# Nanobody variants against a lipocalin family protein from uncultured Rikenella sp.

Target sequence: MTWEVYKTYYADEEGSEWDDEYGVAAGCQSFLIITANGTGAMEDIDEGNKHTTSFTYEIESGYVTITDSYGDTERWTVKSLTDKGLVLESICGNETLAIYYKRIK

Starting nanobody, numbered sequentially like the target: QVKLEESGGGLVQAGRSLRLSCAASEHTHGIIALGWFRQAPGKERESVAVIRTRSGRTSYADSVKGRFTISRDNAKKTLYLQMNSLKPEDTAVYYCAALYLFKTRYSSWGQGTQVTVSS

Predicted starting complex, target first:
């Protein structure tokens, strides 16, 4: 399965909020690629430069835990999952990060 | 990962200005925010100013609003903090850091630069 970021949301420690747009029109793209057996990759394209990061993942009810190639783990709340969309959210202290994906494969 | 290095700190009288710089390496893919943070003796590190890398939107701690300005240069390799009307309460070690997509905590912390404001 392949997902493309179309928006990120960030709220800082003071409660300020903003969104950033992604996609061809925004000049940057990011893809989440989910493969079999708990493996995946994130592929970023910025001004034509491609960078790919591999990860492993585990799915729990309402959560996904992602382990990057450095061994760092991050637990993400699955805020929404439909046939067309995925929203992952992470809260650290008073900061909130959410990533909005559309399905492309 | 990006490597970040702060500079521009020093001793300054209250009411004066300083400009901090944060030089970034070429490894900036996946960064969604860059920030200035500070830690005073005996206190926890706190957010001072943040800039979103895509939109350019900024946010500031209430204690520095109207006095501090975060910015980036056109090369996108240097982050700045313009600090005007400095107060003794601004005395701290200042750090820059990056927030990566899929990370919940700022990382790539520099070594810090000391700012000391005397009355």
């Amino acid at each position: 399965m392949t997902w493309e970021v179309y928006k990120t949301y960030y709220a800082d420690e003071e409660g300020s909020e903003w969104d950033d747009e992604y996609g061809v029109a925004a000049g940057c793209q990011s893809f989440l690629i989910i493969t079999a057996n708990g493996t995946g990759a994130m592929e970023d394209i910025d001004e034509g430069n491609k960078h790919t990061t591999s990860f492993t993942y585990e799915i729990e009810s309402g959560y996904v835990t992602i382990t990057d190639s450095y061994g760092d783990t991050e637990r993400w709340t699955v805020k929404s999952l439909t046939d067309k969309g995925l929203v992952l959210e992470s809260i650290c202290g008073n900061e909130t990060l959410a990533i909005y994906y559309k399905r492309i494969k | 990962q990006v490597k970040l290095e702060e500079s521009g700190g020093g001793l300054v009288q209250a009411g004066r200005s300083l400009r901090l710089s944060c030089a970034a390496s070429e490894h900036t893919h996946g960064i969604i925010a860059l920030g200035w943070f500070r830690q005073a003796p005996g206190k926890e590190r706190e957010s001072v100013a943040v800039i979103r890398t895509r939109s350019g939107r900024t946010s500031y701690a209430d204690s520095v609003k109207g006095r501090f300005t975060i910015s980036r240069d056109n090369a996108k390799k240097t982050l700045y903090l313009q600090m005007n009307s400095l107060k003794p309460e601004d005395t701290a070690v200042y750090y820059c850091a990056a927030l990566y997509l899929f990370k919940t905590r700022y990382s790539s912390w520099g070594q810090g630069t000391q700012v000391t404001v005397s009355s």

All structures and binding effects here are computed rather than measured, and may be mistaken.

## 1. I32H/R57K/S59D

Where I32H/R57K/S59D is made, the binder's predicted affinity slips. In the parent sequence, CDR1 Ile32 grazes target Asp20 and Tyr22, CDR2 Arg57 and Ser59 rest on target Trp18, and Ser59 hydrogen-bonds to target Asp12. The variant cannot be placed reliably. An aspartate facing Asp12 may be repelled, though any of the replacements could be responsible.

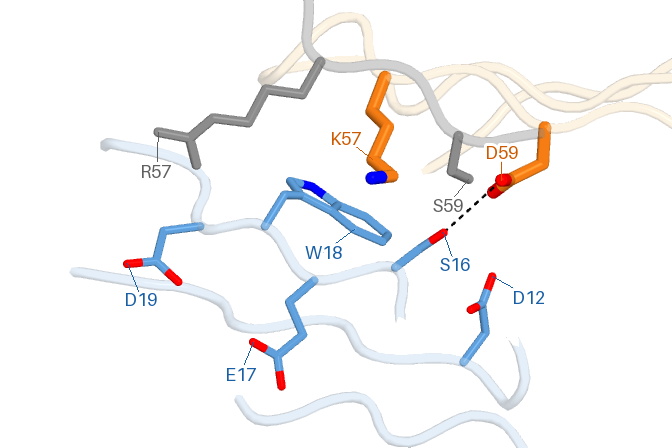
S59D and R57K near target Asp12 and Trp18, with old side chains gray, new ones orange and target residues blue. These views use one predicted model apiece and draw its polar contacts as dashes; the text counts only contacts that most of the models share.

## 2. Y106N

Y106N is expected to weaken binding. The binder's Tyr106, in CDR3, hydrogen-bonds to target Tyr10. Asparagine can also form hydrogen bonds but may be too short to reach, an inference only, since the variant's pose is uncertain.

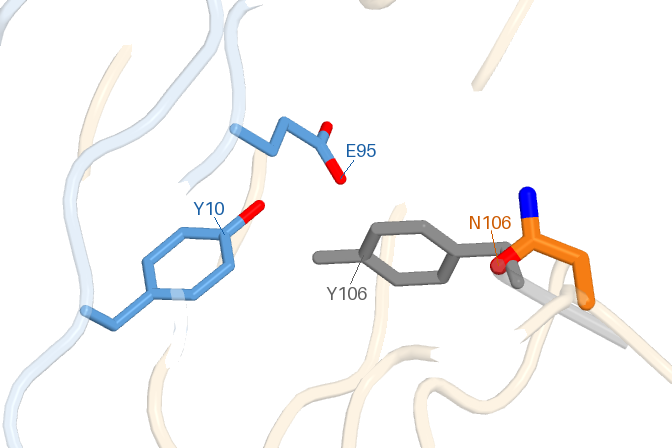
Y106N near target Tyr10 and Glu95, with the variant laid onto the earlier design's pose.

## 3. I32F

Set against the parent sequence, the I32F variant shows inferior predicted binding. The binder's Ile32 only brushes target Asp20 and Tyr22, so there is little contact to lose. A rigid ring may fit poorly here, but no dependable pose emerges to confirm that.

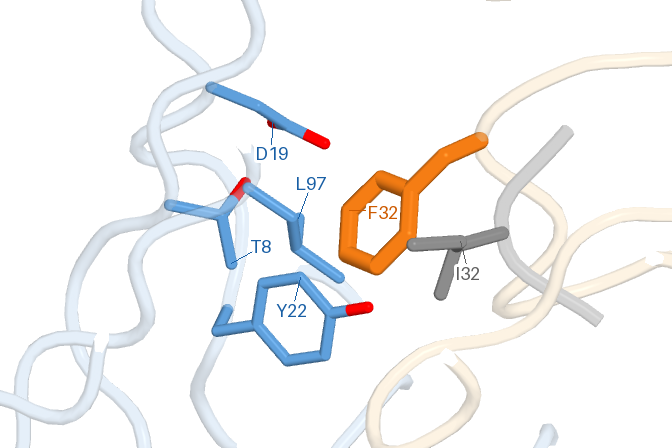
I32F near target Thr8, Asp19, Tyr22 and Leu97.

## 4. L101I/T104S

The L101I/T104S replacements reduce predicted affinity. In CDR3, Leu101 lies against target Ile99, while Thr104 hydrogen-bonds to target Glu74 and touches target Ser90. Moving a branch and removing a methyl group are conservative changes, yet the binding mode becomes uncertain. Shape may matter at either position.

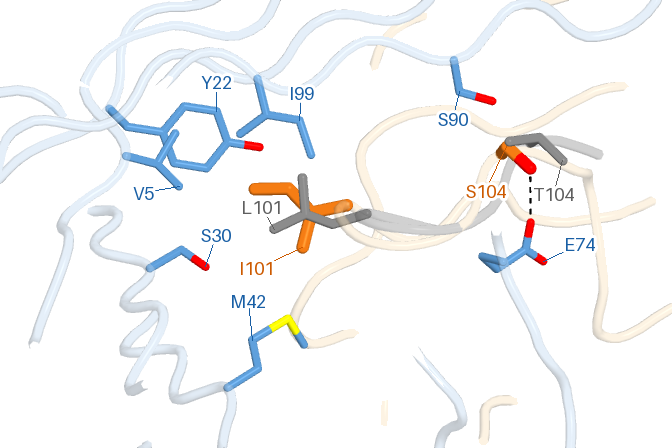
L101I and T104S near target Met42, Glu74, Ser90 and Ile99.

## 5. F102E/K103I

F102E/K103I versus the parent sequence in predicted binding: advantage to the parent. CDR3 Phe102 occupies a hydrophobic patch of target Leu32, Met42, Ile66, Trp76 and Ile99, and Lys103 forms a salt bridge with target Asp68. The variant has no trustworthy pose. Burying a carboxylate and losing the salt bridge are both plausible costs. None of the replacements so far is kept.

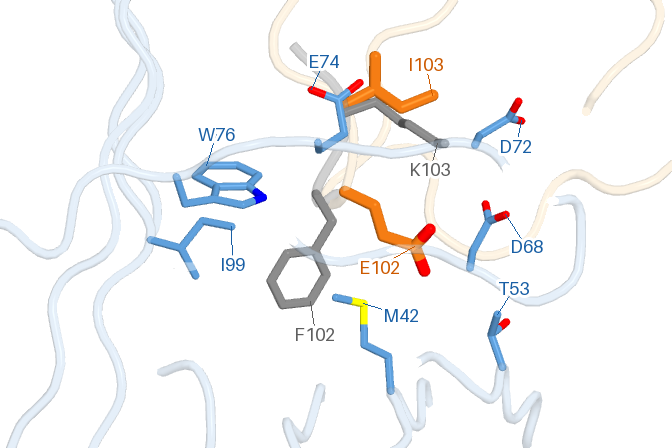
F102E and K103I near target Met42, Asp68, Glu74 and Trp76.

## 6. G30S/F102L

Where G30S/F102L is made, predicted affinity climbs. In CDR1, Gly30 hardly reaches target Asp44, whereas serine hydrogen-bonds to it. Leu102 keeps phenylalanine's hydrophobic partners except target Leu32.

The pose also shifts: binder Arg54 meets target Asp19, Arg52 and Arg57 leave target Trp18, and Ser55 loses its hydrogen bond to target Asp20. The new bond to Asp44 may help, but neither replacement is isolated. This variant becomes the parent sequence.

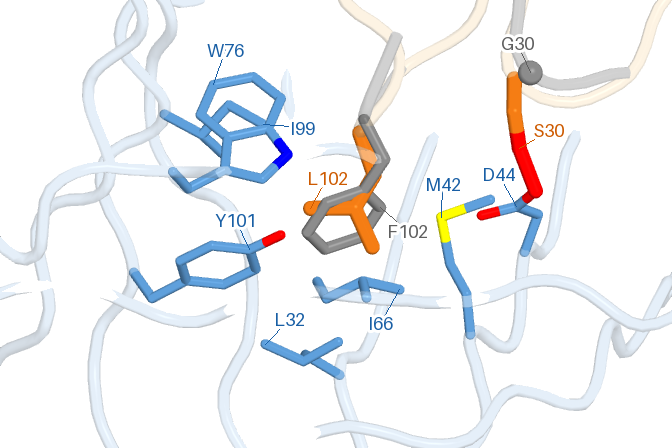
F102L and G30S near target Met42, Asp44, Ile66 and Trp76.

## 7. R52K/R54Q/L101A

R52K/R54Q/L101A is expected to weaken binding greatly. In the parent's CDR2, Arg52 touches target Tyr10 and forms a salt bridge with target Glu17, while Arg54 lies along target Asp19, Glu21 and Cys28. Binder Leu101 contacts target Met42 and Ile99. Every replacement is smaller, so contact may be lost in several places, but the pose is too uncertain to tell. The parent sequence stays.

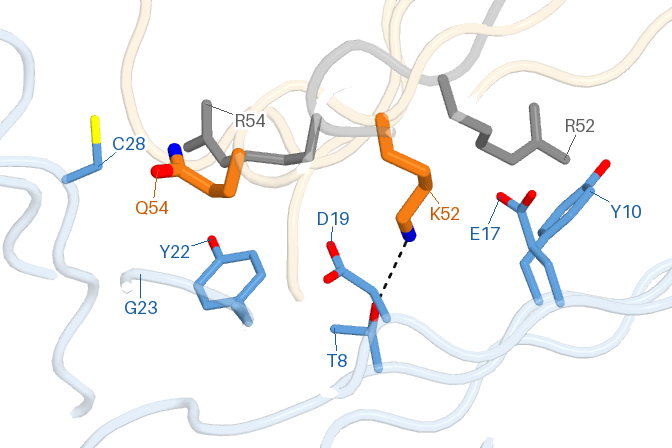
R52K and R54Q near target Tyr10, Glu17, Asp19 and Cys28.

## 8. R54L/S59K

Compared with the parent sequence, the R54L/S59K variant is indistinguishable in predicted binding. Binder Leu54 keeps target Asp19 and trades Glu21 and Cys28 for Tyr22. Lys59 forms a salt bridge with target Asp12, which serine only skims in the parent. The replacements may offset each other, or the bridge may be worth little in competition with water. Neither is kept.

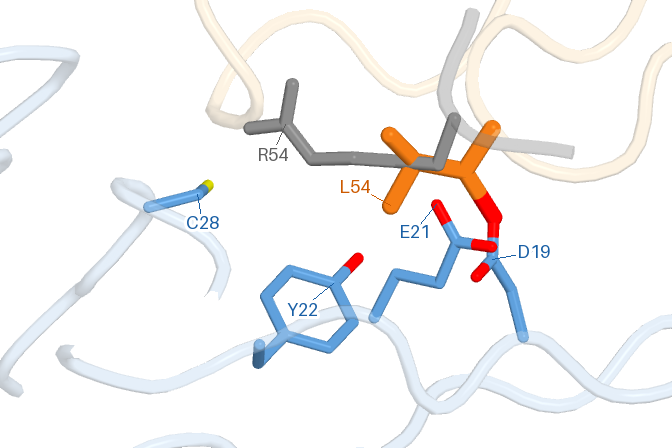
R54L near target Asp19, Glu21, Tyr22 and Cys28.

## 9. H27K/S59R/L101V

The H27K/S59R/L101V replacements are neutral with respect to predicted affinity. CDR1 His27 grazes target Asp46, and lysine finds no lasting partner. Binder Arg59 touches target Tyr70 and pairs with Asp72, while Val101 leaves target Met42 and Ile99 for Leu97. These contacts belong to a different pose, so the tie says little about the parent's interface. The parent sequence is retained.

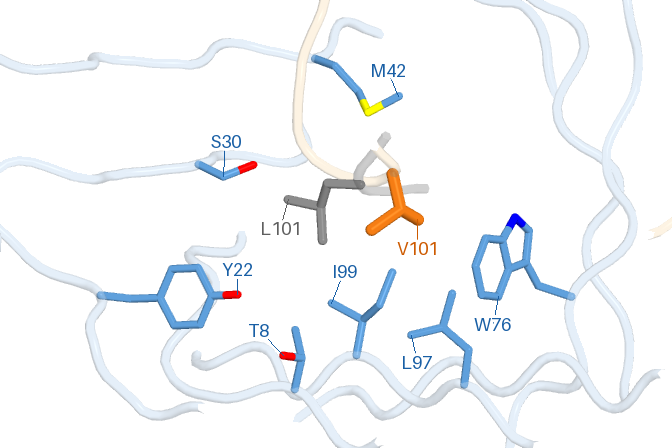
L101V near target Met42, Leu97 and Ile99.

## 10. R54L/S55L/L101W

R54L/S55L/L101W versus the parent sequence in predicted binding: a large advantage to the parent, which stays. The variant cannot be positioned with confidence. R54L was tolerated in variant 8, which casts suspicion on the others. Binder Ser55 lies at the edge of target Glu17, an unpromising neighbor for leucine, and tryptophan may crowd Leu101's place against target Met42 and Ile99.

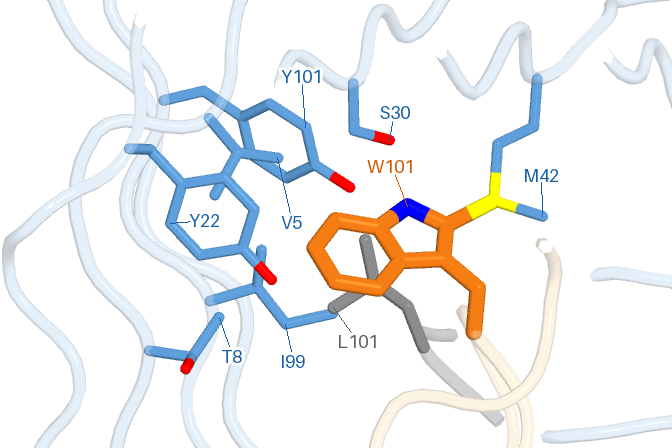
L101W near target Tyr22, Met42 and Ile99.

## 11. R57F

Where R57F is made, predicted affinity is preserved. Binder position 57 gives up a salt bridge with target Glu17 and sets a ring against target Trp18. Binder Arg52 also regains Trp18, and Arg54 moves from target Asp19 to Asp20. Nonpolar contact apparently can stand in for the charge pair, but with no net gain the replacement is dropped.

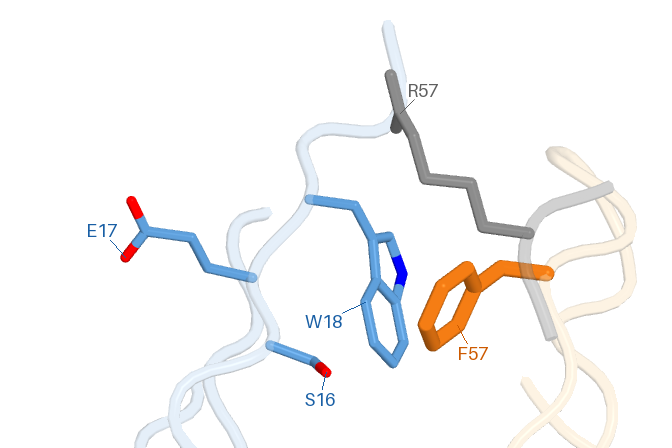
R57F near target Ser16, Glu17 and Trp18.

## 12. S30G/I32L/L101F

S30G/I32L/L101F is expected to weaken binding. Binder Gly30 forfeits the hydrogen bond to target Asp44, while Leu32 touches target Leu97 as isoleucine did. Phe101 keeps target Met42 and Ile99 and adds Val5, Thr8, Tyr22 and Ser30.

The pose shifts, giving CDR2 new contacts but taking binder Leu102 off target Trp76 and Ile99. The lost hydrogen bond or the larger ring could be at fault; wider contact is no guarantee of improvement. The parent sequence stands.

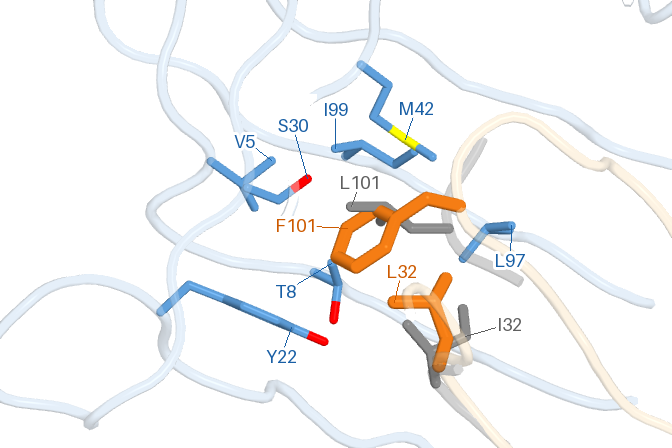
L101F and I32L near target Tyr22, Met42, Leu97 and Ile99.

## 13. H29W/L102A

Against the parent sequence, the H29W/L102A variant's predicted binding is about equal. Neither histidine nor tryptophan at CDR1 position 29 holds a steady contact. Binder Ala102 retains target Met42 but loses Ile66, Trp76 and Ile99, suggesting that filling this patch contributes less than its appearance implies. Neither replacement is carried forward.

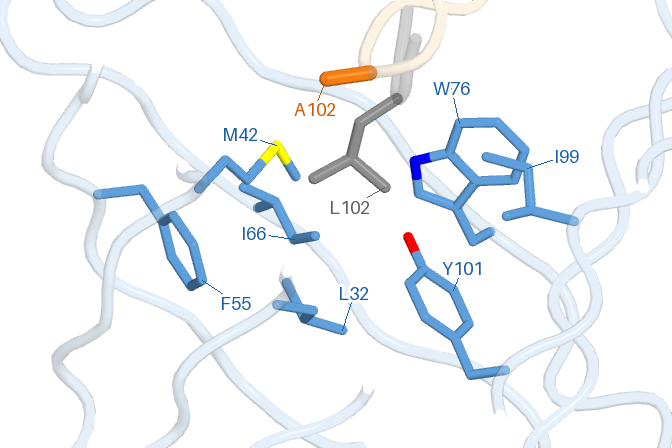
L102A near target Met42, Ile66, Trp76 and Ile99.

## 14. L102S

The L102S replacement is neutral for predicted affinity and is not kept. Like alanine, serine touches only target Met42. Elsewhere, binder Thr28 hydrogen-bonds to target Asp46 and His29 meets target Glu47, while binder Asp62 approaches the like-charged target Glu13. The new CDR1 contacts may compensate, but position 102 seems not to require bulk.

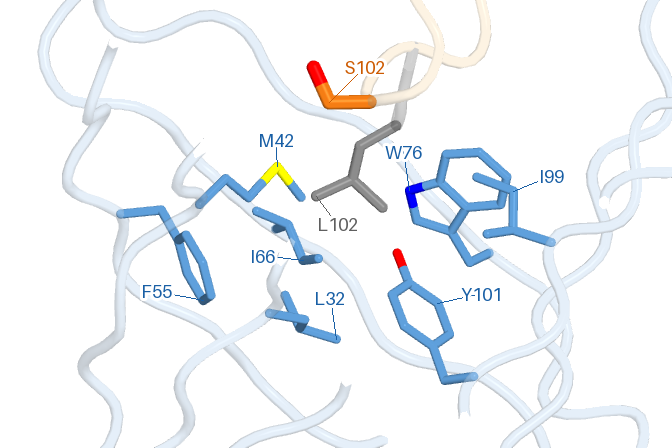
L102S near target Met42, Ile66, Trp76 and Ile99.

## 15. R52S

R52S versus the parent sequence in predicted binding: a large advantage to the variant, which becomes the parent. Binder Arg52 touched target Tyr10 and formed a salt bridge with Glu17. Serine instead sits against target Trp18 and hydrogen-bonds to Asp20.

As the pose shifts, binder Ser55 regains its hydrogen bond to Asp20, Arg54 moves there from Asp19, and Arg57 returns to Trp18. This comes despite binder Ile32 leaving target Leu97 and Leu102 leaving target Trp76. A short polar side chain probably lets CDR2 settle against this strand better than a long, charged one.

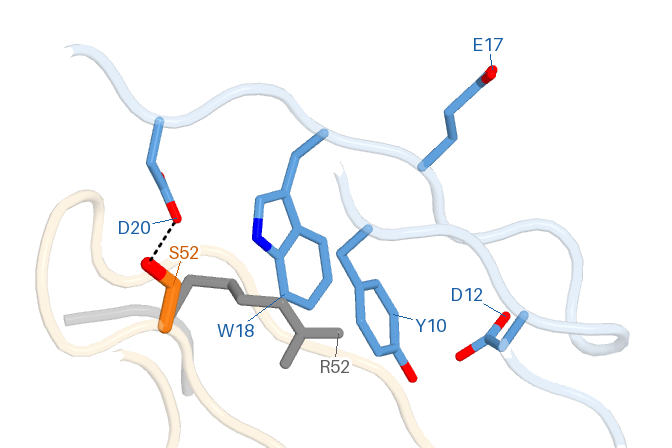
R52S near target Tyr10, Glu17, Trp18 and Asp20.

## 16. V50L

Where V50L is made, predicted affinity holds steady. CDR2 Val50 just brushes target Trp18, and the longer leucine reaches target Tyr10. Binder Arg105 meanwhile loses contact with target Cys92, perhaps cancelling any benefit. The parent sequence is unchanged.

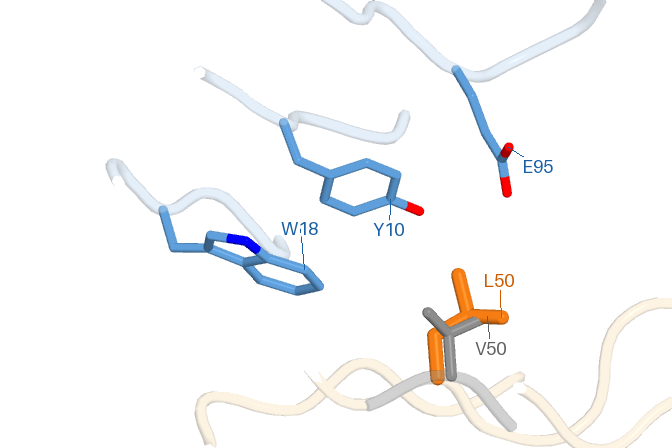
V50L near target Tyr10, Trp18 and Glu95.

## 17. I32L/V50L/R57I

I32L/V50L/R57I is expected to improve binding. Binder Leu32 rests against target Tyr22, which isoleucine only grazed. Leu50 contacts both target Tyr10 and Trp18, and Ile57 keeps arginine's contact with Trp18 while adding Asp20. Binder Ala33 also reaches Trp18, and Ser30 fits closer to target Asp44.

In exchange, binder Arg54 leaves target Asp20, Ser59 loses target Asp12 and Trp18, and framework Glu46 nears the like-charged target Glu14. Better aliphatic cover of the aromatic rings is a plausible source of the gain. V50L alone was neutral and the others are not isolated, so the credit belongs to the set, which is kept.

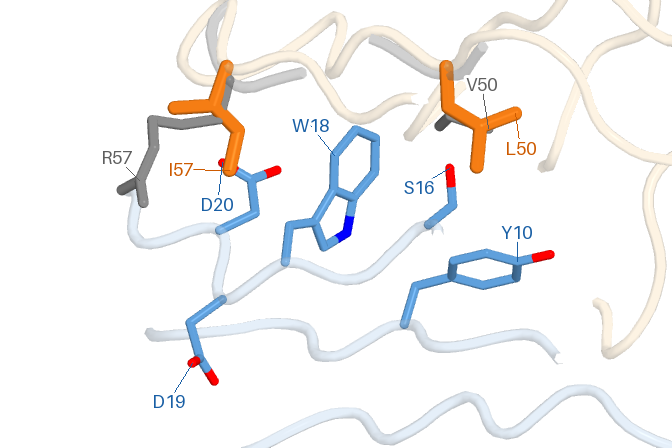
R57I and V50L near target Tyr10, Trp18 and Asp20, with the old binder laid onto the new pose.

## The resulting design

Variant 17 is the best overall. It carries G30S/I32L/V50L/R52S/R57I/F102L, has a confidently modelled interface, and is predicted to bind far better than the starting nanobody.

Final sequence: QVKLEESGGGLVQAGRSLRLSCAASEHTHSILALGWFRQAPGKERESVALISTRSGITSYADSVKGRFTISRDNAKKTLYLQMNSLKPEDTAVYYCAALYLLKTRYSSWGQGTQVTVSS

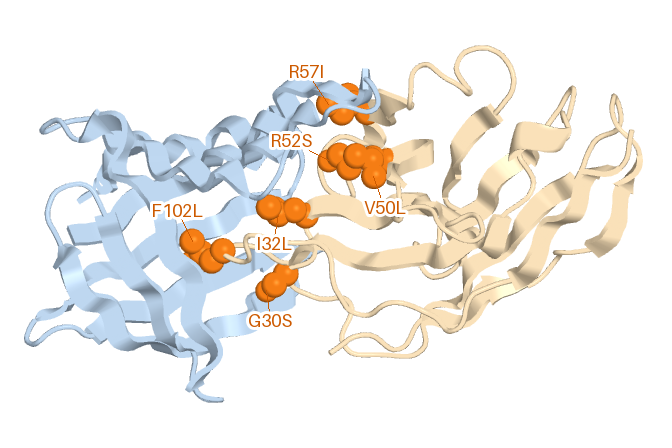
The whole final complex, with the target pale blue, the binder pale orange and side chains that differ from the start as orange spheres.

## What this target wants from a binder

The predictions favor a close fit around target Trp18 and Asp20. The clearest preference is a small hydrogen-bonding side chain at binder position 52, with Ser55 sharing the hold on Asp20. As a group, aliphatic residues at binder positions 32, 50 and 57 suit the target's Tyr22, Tyr10 and Trp18. Target Asp44 takes a hydrogen bond from the backbone of binder Ser30 and a salt bridge from Arg54, though neither is shown to be essential.

In CDR3, the predictions support keeping Tyr106 against target Tyr10. The final model also pairs binder Lys103 with target Asp68 and Glu74, and has Thr104 hydrogen-bonding to Glu74; both were changed only alongside other residues, in variants that fared worse. Binder Leu101 and Leu102 meet target Met42. Leucine is the safest choice at 101, while 102 tolerates small side chains.

The predictions argue against phenylalanine at binder position 32, arginine at 52 and asparagine at 106. More tentatively, since the evidence comes from combined replacements, they disfavor large rings at 101 and acidic residues at 59 or 102. Although the target is rich in acidic residues, added positive charge brings no predicted gain in these variants, and the largest improvement comes from removing an arginine.